The target was adenosylcobinamide amidohydrolase from Hyphomicrobiales, and the binder was a 69-residue, three-helix miniprotein. All structures and binding outcomes reported here were computed, not measured in an experiment.

Target sequence: MRQIEYASGQVAEETGAQGTHPQRLPIELSHKPRVLLATFGEPQKMLSWSLTKPGFQVASQVAWIEIRDADLPADQDAEEIIVNRIAAAKLTEAITLITSRDVSRHHVAQVAVEDVVATCVNTVGLANAERIGQRFAPPSTPLGTINTLVHISEPLSGGALVEAITIAAQARTTAILDSRVSRSGVAITGTGTDCIVVAAPPGGSVRFAGLHTAIGEAIGAAVYHAMRDGIATWLQDTETMRLAVRVES
Starting design: MTEEEESKKRIKIIAPIAEEYYEKGILDGDMFGALMMFFPEEKEVIKEAQSIYNKTGDINKVQEYFKSV

Predicted structure:
């Protein structure tokens, strides 16, 4: 059984999972009002579908930006407001992840498999829940999302980054299914506006990140456990409303 | 019971939940979204409550709105 280290809130320099070293955390997390910022000590190769820097990128920062409806007047262009806020915060070089979830409710999981280390940081909001392949009707209100950063200690090729994002997506979905979250009696698999960022050191020598590899196992486990923790926090936070629905029924 | 009476019953359940979440410091956009997901019949009322909260930051104005509907 692989060992897993969890840290809620700010990730400090800690020992943890199998093969850990006190100073091996790749990410300095800082939390400011409405912003969670993950900073790497050197530029990383990244892949995501984030709003501001989609596709293959080289970046040193990933930022979760908490947006509230008061920040987005209904008669104005929401994307323009978000982009301007990113610029004002001097985050134009970061990969940005937009959420309505309080960013203090983030989770961190780190997993070592052999000499490979994966670190996941996420925020989990499950309002706007969806089932893969079966959109809800009437359309859900787009107020929830799951935003995930997973870093792997190995230098991945472009193809391996593509494979790694699929591993992260599988792990996220599996964690939701194993948690048995449903909407209107239907098991959900995600939310409508989820995003995943995969990050790896510069270079490109590693070509594979599949389920059968140490890399794929580490990514999958780190994402799975951060997701299970995020879902548990969300279930705790929503307990009163969930119980109230059962009594009303 | 009429739809109006059932709506008022649901709102009487929703209002204290919003207050509790405000007091716990966890009343964010995802929590308003969760209220809409769990009480879909009151989606428009909850959206207006959220709009009021976003504009004012004042849970008392949200509660006044809930009582008015």
């Amino acid at each position: 059984m692989r060992q897993i280290e969890y840290a809620s809130g700010q990730v400090a320099e800690e020992t943890g999972a199998q093969g850990t070293h006190p100073q091996r955390l790749p990410i300095e997390l800082s939390h400011k009002p409405r912003v969670l910022l993950a900073t790497f000590g050197e530029p990383q190769k990244m892949l995501s579908w984030s709003l501001t820097k989609p596709g293959f990128q080289v970046a040193s920062q990933v930022a979760w930006i908490e947006i509230r409806d008061a920040d987005l007047p209904a008669d104005q262009d929401a994307e323009e407001i978000i982009v301007n806020r990113i610029a004002a915060a001097k985050l134009t070089e970061a990969i940005t992840l937009i959420t309505s979830r309080d960013v203090s409710r983030h989770h961190v999981a780190q997993v070592a498999v052999e000499d490979v280390v994966a670190t996941c940081v996420n925020t989990v909001g499950l309002a706007n829940a969806e089932r893969i392949g079966q959109r809800f009707a009437p359309p859900s209100t787009p107020l929830g999302t799951i935003n995930t950063l997973v870093h792997i200690s190995e230098p991945l090729s472009g193809g391996a980054l593509v494979e790694a994002i699929t591993i992260a997506a599988q792990a996220r979905t599996t964690a939701i299914l194993d948690s048995r979250v449903s909407r209107s009696g239907v098991a959900i698999t995600g939310t409508g506006t989820d995003c995943i960022v995969v990050a790896a050191p510069p270079g490109g020598s590693v070509r594979f990140a599949g389920l059968h590899t140490a890399i794929g196992e580490a990514i999958g486990a780190a994402v799975y456990h951060a997701m299970r923790d995020g879902i548990a926090t969300w279930l705790q936070d929503t307990e009163t409303m969930r119980l109230a629905v059962r009594v009303e029924s | 019971m009429t739809e109006e009476e059932e709506s008022k019953k649901r709102i009487k359940i929703i209002a204290p939940i919003a207050e509790e979440y405000y007091e716990k410091g966890i009343l964010d956009g995802d929590m308003f979204g969760a209220l809409m997901m769990f009480f879909p019949e009151e989606k428009e009322v909850i959206k207006e409550a959220q709009s009021i909260y976003n504009k004012t930051g004042d849970i008392n104005k949200v509660q006044e709105y809930f009582k008015s509907v």

In the starting model, helix 2 of the binder and the loop before it formed the center of the interface. The binder's D28 paired with the target's R101. Its D30 side chain hydrogen-bonded to W234 and to the backbone of L126 and A127, and its G29 met S100 backbone to backbone. Further along, A34, L35 and F38 lay against the target's M241. Helix 1 reached T240, D237 and E248 through I13, I17, E20 and Y21, while N54 in helix 3 touched A70. This was the first working design.

The first design combined two helix 2 mutations, D30->S and L35->S. D30 made the polar contacts described above and also lay against R101 and G125; L35 rested on M241. For this pair, the predicted direction of binding was downward, by a large margin, and the working design was kept. The model gave no reliable pose, so new contacts could not be read. Serine is smaller than either residue and uncharged, which may have cost both polar and greasy contacts.

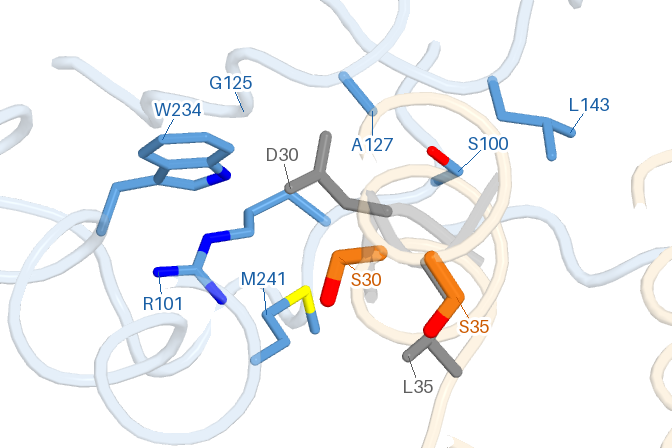
D30->S and L35->S, with the old side chains in gray, the new ones in orange and target residues including R101, W234 and M241 in blue, laid onto the earlier pose. These views use one predicted model apiece and draw its polar contacts as dashes; the discussion ignores those that don't recur across predictions.

Next came I26->V, in the loop before helix 2, with G33->K in helix 2. I26 contacted the target's D237, and G33 only grazed A127. Introducing the two mutations greatly decreased the binder's predicted affinity, and they were not carried forward. No dependable pose emerged. Lysine's added length and charge may have fitted poorly beside A127, but the pair does not separate the two effects.

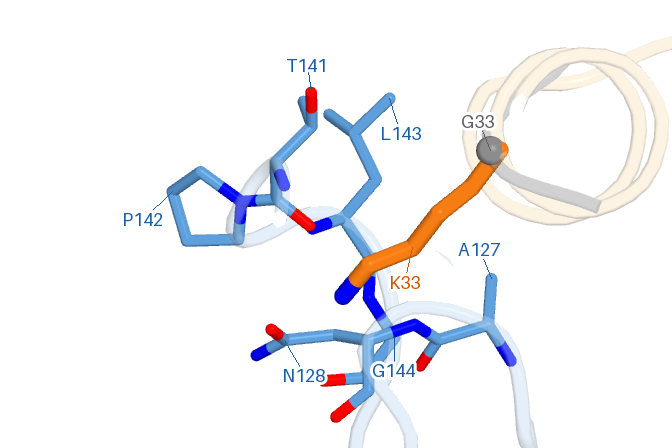
G33->K laid onto the earlier pose, near target residues A127, T141 and L143.

The following design carried E44->D in helix 3, where E44 had no lasting contact with the target. With D44 in place, the binder was predicted to roughly match the working design, which stayed unchanged. D44 made no lasting contact either. The likely reason is simple: an acidic residue replaced another away from the interface.

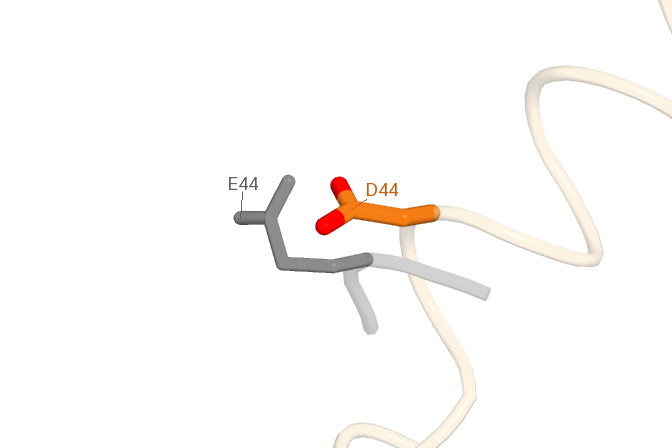
E44->D in helix 3, with no target residue close enough to be drawn.

I17->Y was then tested alone in helix 1. I17 sat against the target's T240 and M241. Should this mutation be adopted, the target was expected to be held more weakly, a plain loss, so I17 was retained. The new pose was not trustworthy. Tyrosine is larger than isoleucine and carries a hydroxyl, and this site may have lacked room for it.

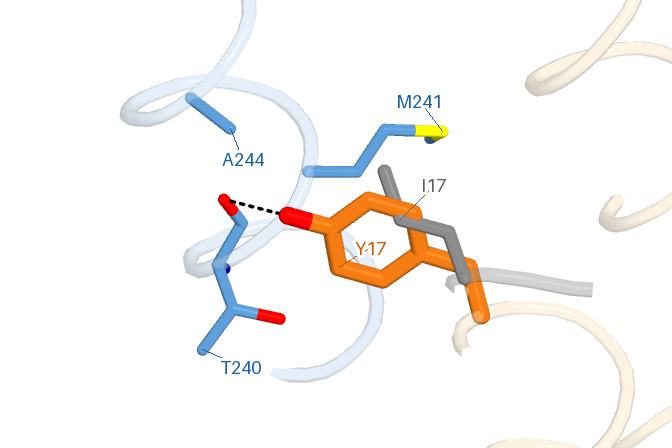
I17->Y beside target residues T240, M241 and A244.

Two helix 2 mutations followed, F32->I and A34->E. F32 had no lasting target contact, whereas A34 lay against M241. The computed direction for the pair was downward, again by a large margin, and the working design stood. The model could not place the binder with confidence. A charged glutamate beside the greasy M241 is a plausible cause, though F32->I may have contributed.

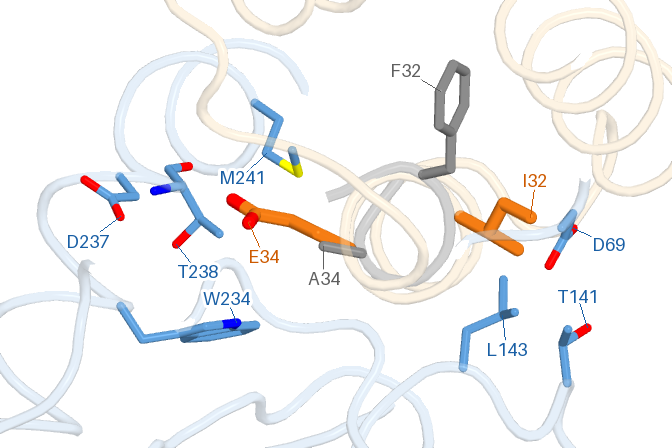
F32->I and A34->E laid onto the earlier pose, near target residues including L143, W234 and M241.

M37->E changed a helix 2 residue that touched the target's A127, R183 and W234. Introducing it left the predicted affinity about the same, and M37 was kept. E37 formed a salt bridge with R183 but no longer touched A127 or W234. The binder's F38 also lost its contact with W234, while M31 gained one there and Y21 gained contacts with T240 and the backbone of M241. The new charge pairing may have offset the lost greasy contact.

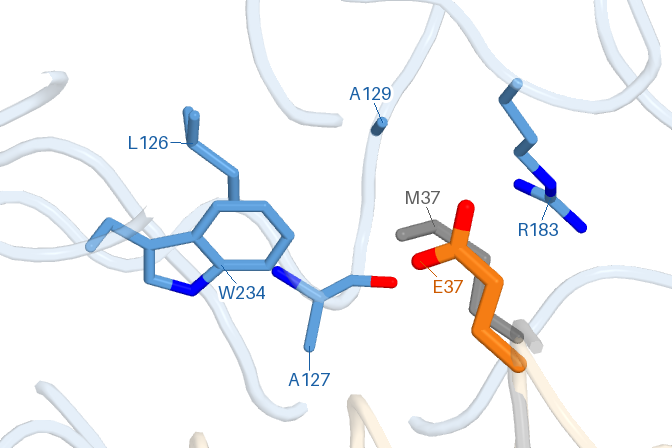
M37->E beside target residues A127, R183 and W234.

The next design joined two helix 1 mutations, P16->A and Y21->Q. P16 had no lasting target contact. The Y21 side chain hydrogen-bonded to the backbone of D237 and lay against M241. With both in place, the binder was predicted to outbind the working design by a large margin, and it became the new working design. Q21 kept the bond to D237 but lost M241, while the binder's M31 gained contact with W234. These contacts do not fully explain so large a gain. Alanine suits a helix better than proline does, which may have helped, but the two mutations were not tested apart.

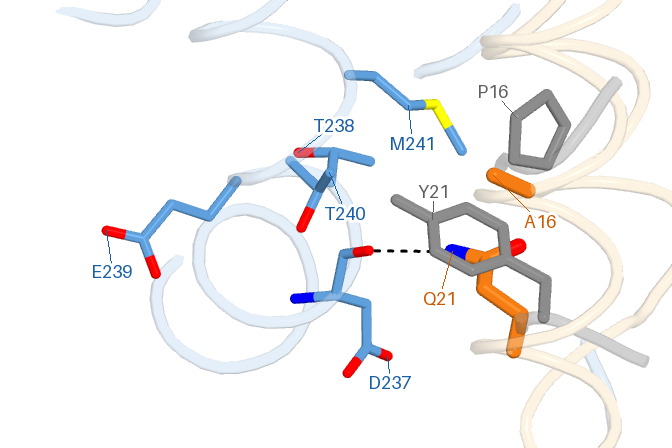
P16->A and Y21->Q beside target residues D237, T240 and M241.

D28->V, in the loop before helix 2, was paired with L35->Y. D28 formed a salt bridge with the target's R101 and a side-chain hydrogen bond to the backbone of D102; L35 rested on M241. Should the pair be adopted, the target was expected to be held far more weakly, and neither was carried forward. No reliable pose was obtained. Valine cannot pair with R101, which probably accounts for part of the loss.

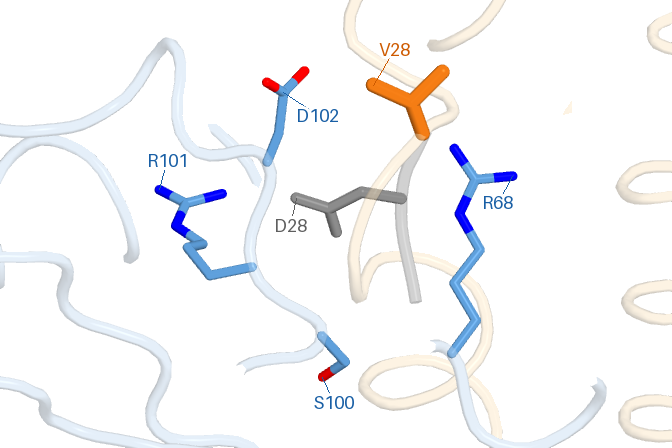
D28->V beside target residues R68, S100, R101 and D102.

D30->Y and M31->W placed two aromatic rings side by side in helix 2. In the working design D30 also hydrogen-bonded to S100 through its backbone, alongside its side-chain bonds to W234 and the backbone of L126 and A127. M31 touched W234, D237, T238 and M241. The predicted direction was downward, with a large loss, and the working design remained. Y30 kept a hydrogen bond to W234, but the whole pose shifted: the binder's E20 lost its bond to T240, Q21 its bond to D237, and I26 its contact with D237. The bulk of the new rings may have forced this shift.

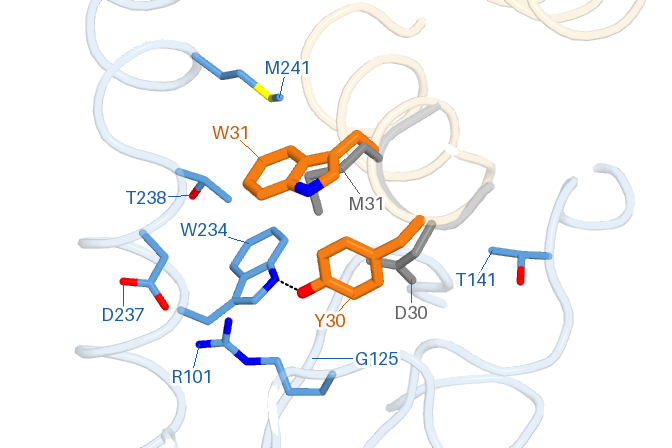
D30->Y and M31->W, with the old binder laid onto the new pose, near target residues including R101, W234 and M241.

N54->D was made alone in helix 3, where N54 lay against the target's R68 and A70. Introducing it increased the predicted affinity, a plain gain, and D54 was carried forward. Its side chain hydrogen-bonded to the backbone of D69 and A70, its backbone bonded to R68, and the contacts with R68 and A70 remained. A negative charge near the positive R68 probably suited this spot better than a neutral amide.

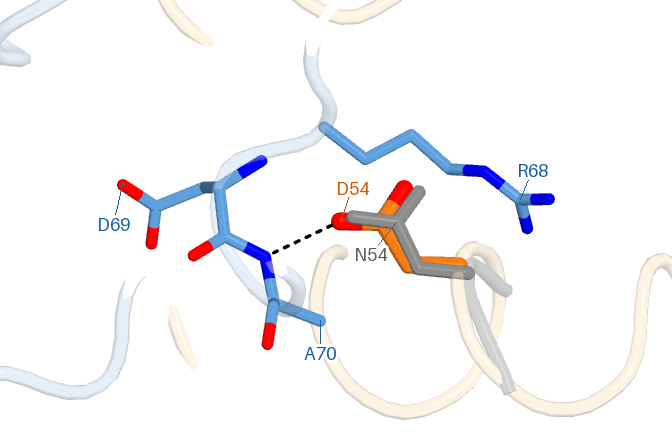
N54->D beside target residues R68, D69 and A70.

Two helix 2 glycines were then replaced together, G29->D and G33->Y. G29 met the target's S100 backbone to backbone, and G33 brushed A127 and T141. With both mutations in place, the binder was predicted to fall far short of the working design, which was unchanged. The model found no dependable pose. Both new side chains add bulk where glycine had none, a likely source of crowding.

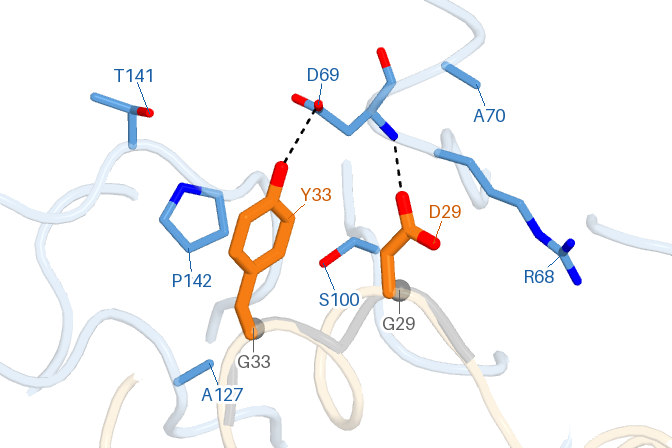
G29->D and G33->Y beside target residues including D69, S100, A127 and T141.

D30->N was combined with L35->V. D30 held its bonds to S100, W234 and the backbone of L126 and A127, and L35 rested on M241. Should the pair be adopted, the target was expected to be held far more weakly, so both original residues stayed. V35 still touched M241. N30 kept its bond to W234 and the backbone pairing with S100, but lost its side-chain bonds to L126 and A127. Asparagine is close to aspartate in size but uncharged, so the missing charge may have mattered.

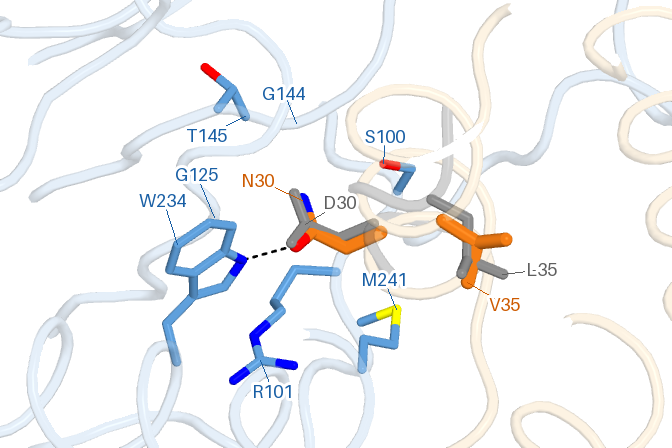
D30->N and L35->V beside target residues including S100, R101, W234 and M241.

The next design carried G29->Y and D54->Q. G29 paired with the S100 backbone, and D54 bonded to R68 and to the backbone of D69 and A70. The computed direction was downward, by a large margin, and the working design held. Y29 lay against R68 and S100, yet the neighboring D30 lost its backbone bonds to S100 and its bond to L126. Q54 kept only the bond to the A70 backbone. Tyrosine's bulk may have pushed the helix away from S100, though the loss of charge at position 54 could also have contributed.

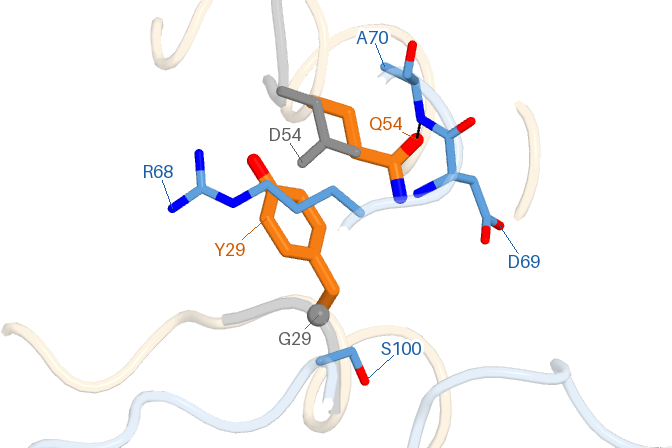
G29->Y and D54->Q beside target residues R68, D69, A70 and S100.

M37->L returned to the helix 2 residue that touched A127, R183 and W234. Introducing it left the predicted affinity about the same, and M37 was again retained. L37 kept contact with R183 only. Leucine is also greasy, and this position seemed to tolerate a reduced contact.

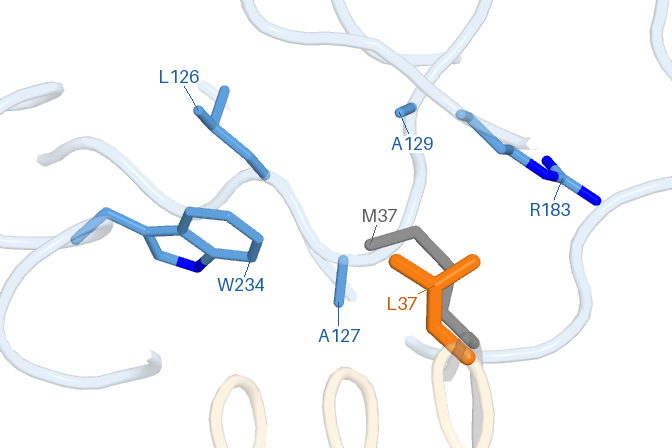
M37->L beside target residues A127, R183 and W234.

D30->F was tested with F39->V, at the loop following helix 2. D30 was the polar hub already described, and F39 lay against the target's V245. With both in place, the binder was predicted to underperform the working design by a large margin, and they were dropped. The pose was unreliable. Phenylalanine cannot replace aspartate's side-chain hydrogen bonds, a probable factor, but the part played by F39->V is unknown.

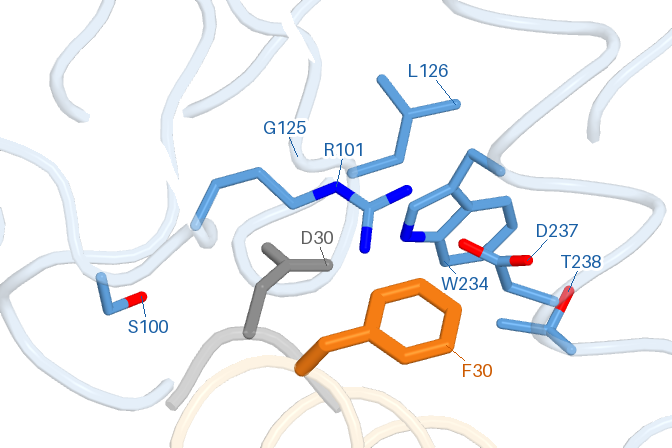
D30->F laid onto the earlier pose, near target residues including S100, R101, L126 and W234.

A34->Q was made alone in helix 2, where A34 contacted M241. Should it be adopted, the target was expected to be held far more weakly, and A34 was kept. Q34 touched A127, W234 and M241, but the binder's M37 and F38 both lost W234, and D54 lost its bond to A70. The longer, polar side chain probably displaced better-fitting neighbors.

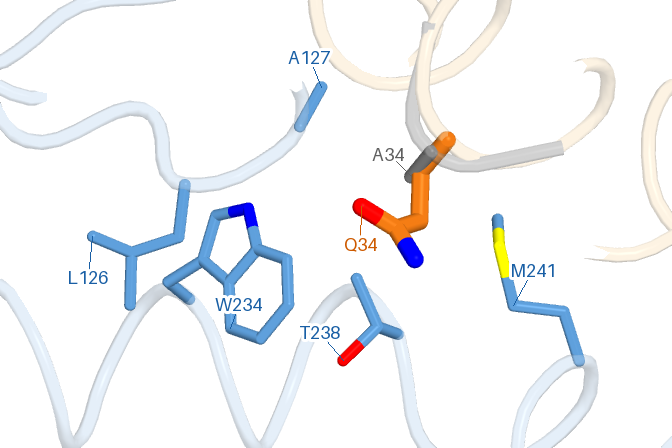
A34->Q beside target residues A127, W234 and M241.

G29->F was also made alone, at the glycine paired with the S100 backbone. The predicted direction was downward, by a large margin, and G29 stayed. F29 gained contact with D69, S100 and L143, while D30 lost one of its backbone bonds to S100. The large ring may have disturbed the close approach that glycine allowed.

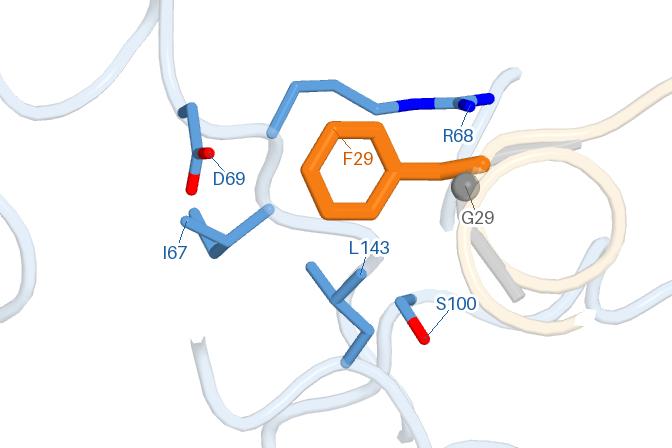
G29->F beside target residues R68, D69, S100 and L143.

The last design combined E20->H in helix 1 with D30->W in helix 2. E20 hydrogen-bonded to the target's T240, and D30 held its bonds to S100, L126, A127 and W234. Introducing both greatly decreased the predicted affinity, and the working design was final. No trustworthy pose resulted. Tryptophan is far bulkier than aspartate and lacks its charge, which may explain much of the loss.

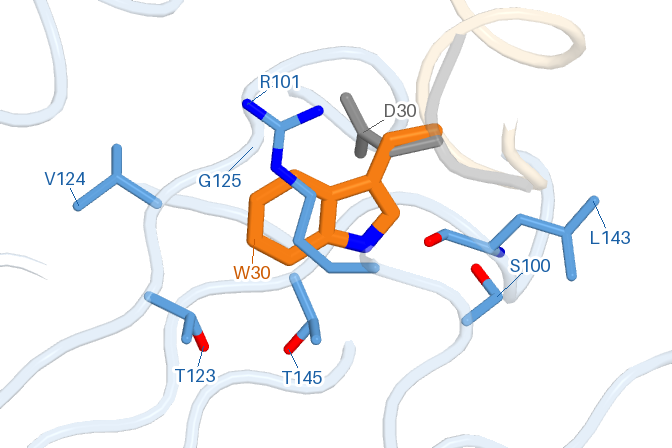
D30->W beside target residues including S100, R101, G125 and T145.

The best design overall therefore carried P16->A, Y21->Q and N54->D, and was predicted to bind far better than the starting design.

Final design: MTEEEESKKRIKIIAAIAEEQYEKGILDGDMFGALMMFFPEEKEVIKEAQSIYDKTGDINKVQEYFKSV

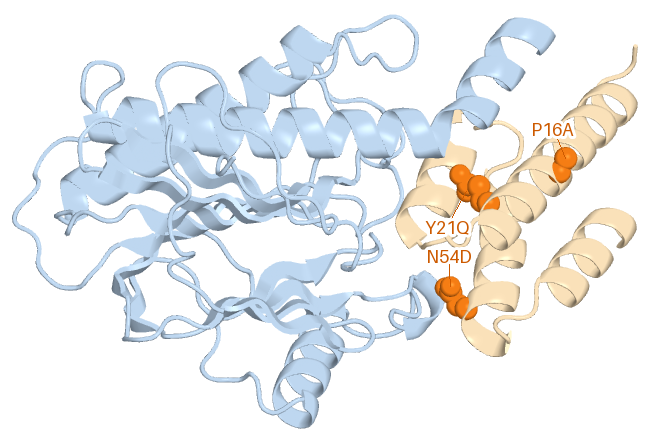
The whole final complex, with the target in pale blue, the binder in pale orange and the changed side chains as orange spheres.

Taken together, the predictions favored a binder that meets this target with well-placed acids and a compact, greasy helix face. Position 30 appeared to want aspartate, facing S100, L126, A127 and W234: serine, asparagine, tyrosine, phenylalanine and tryptophan all came with large losses, though always beside a second mutation. D28 probably matters for its pairing with R101, but it too was changed only in company. At position 54, aspartate was favored over asparagine near R68, D69 and A70.

Small residues were favored where helix 2 runs close to the target. G29 should stay glycine, since phenylalanine alone was costly and the paired aspartate and tyrosine designs agreed. A34 should stay small, since glutamine alone was costly. G33 is best left alone, on weaker evidence. Against T240 and M241, I17 was favored over tyrosine, and L35 is a reasonable greasy partner for M241, although its replacements were never isolated.

Position 37 was forgiving, accepting methionine, leucine or glutamate near R183. In helix 1, alanine at 16 and glutamine at 21 were favored as a pair, with the credit unassigned. The main things to avoid are bulk at G29, a longer polar side chain at A34 and, with the doubt noted, loss of the acid at D30.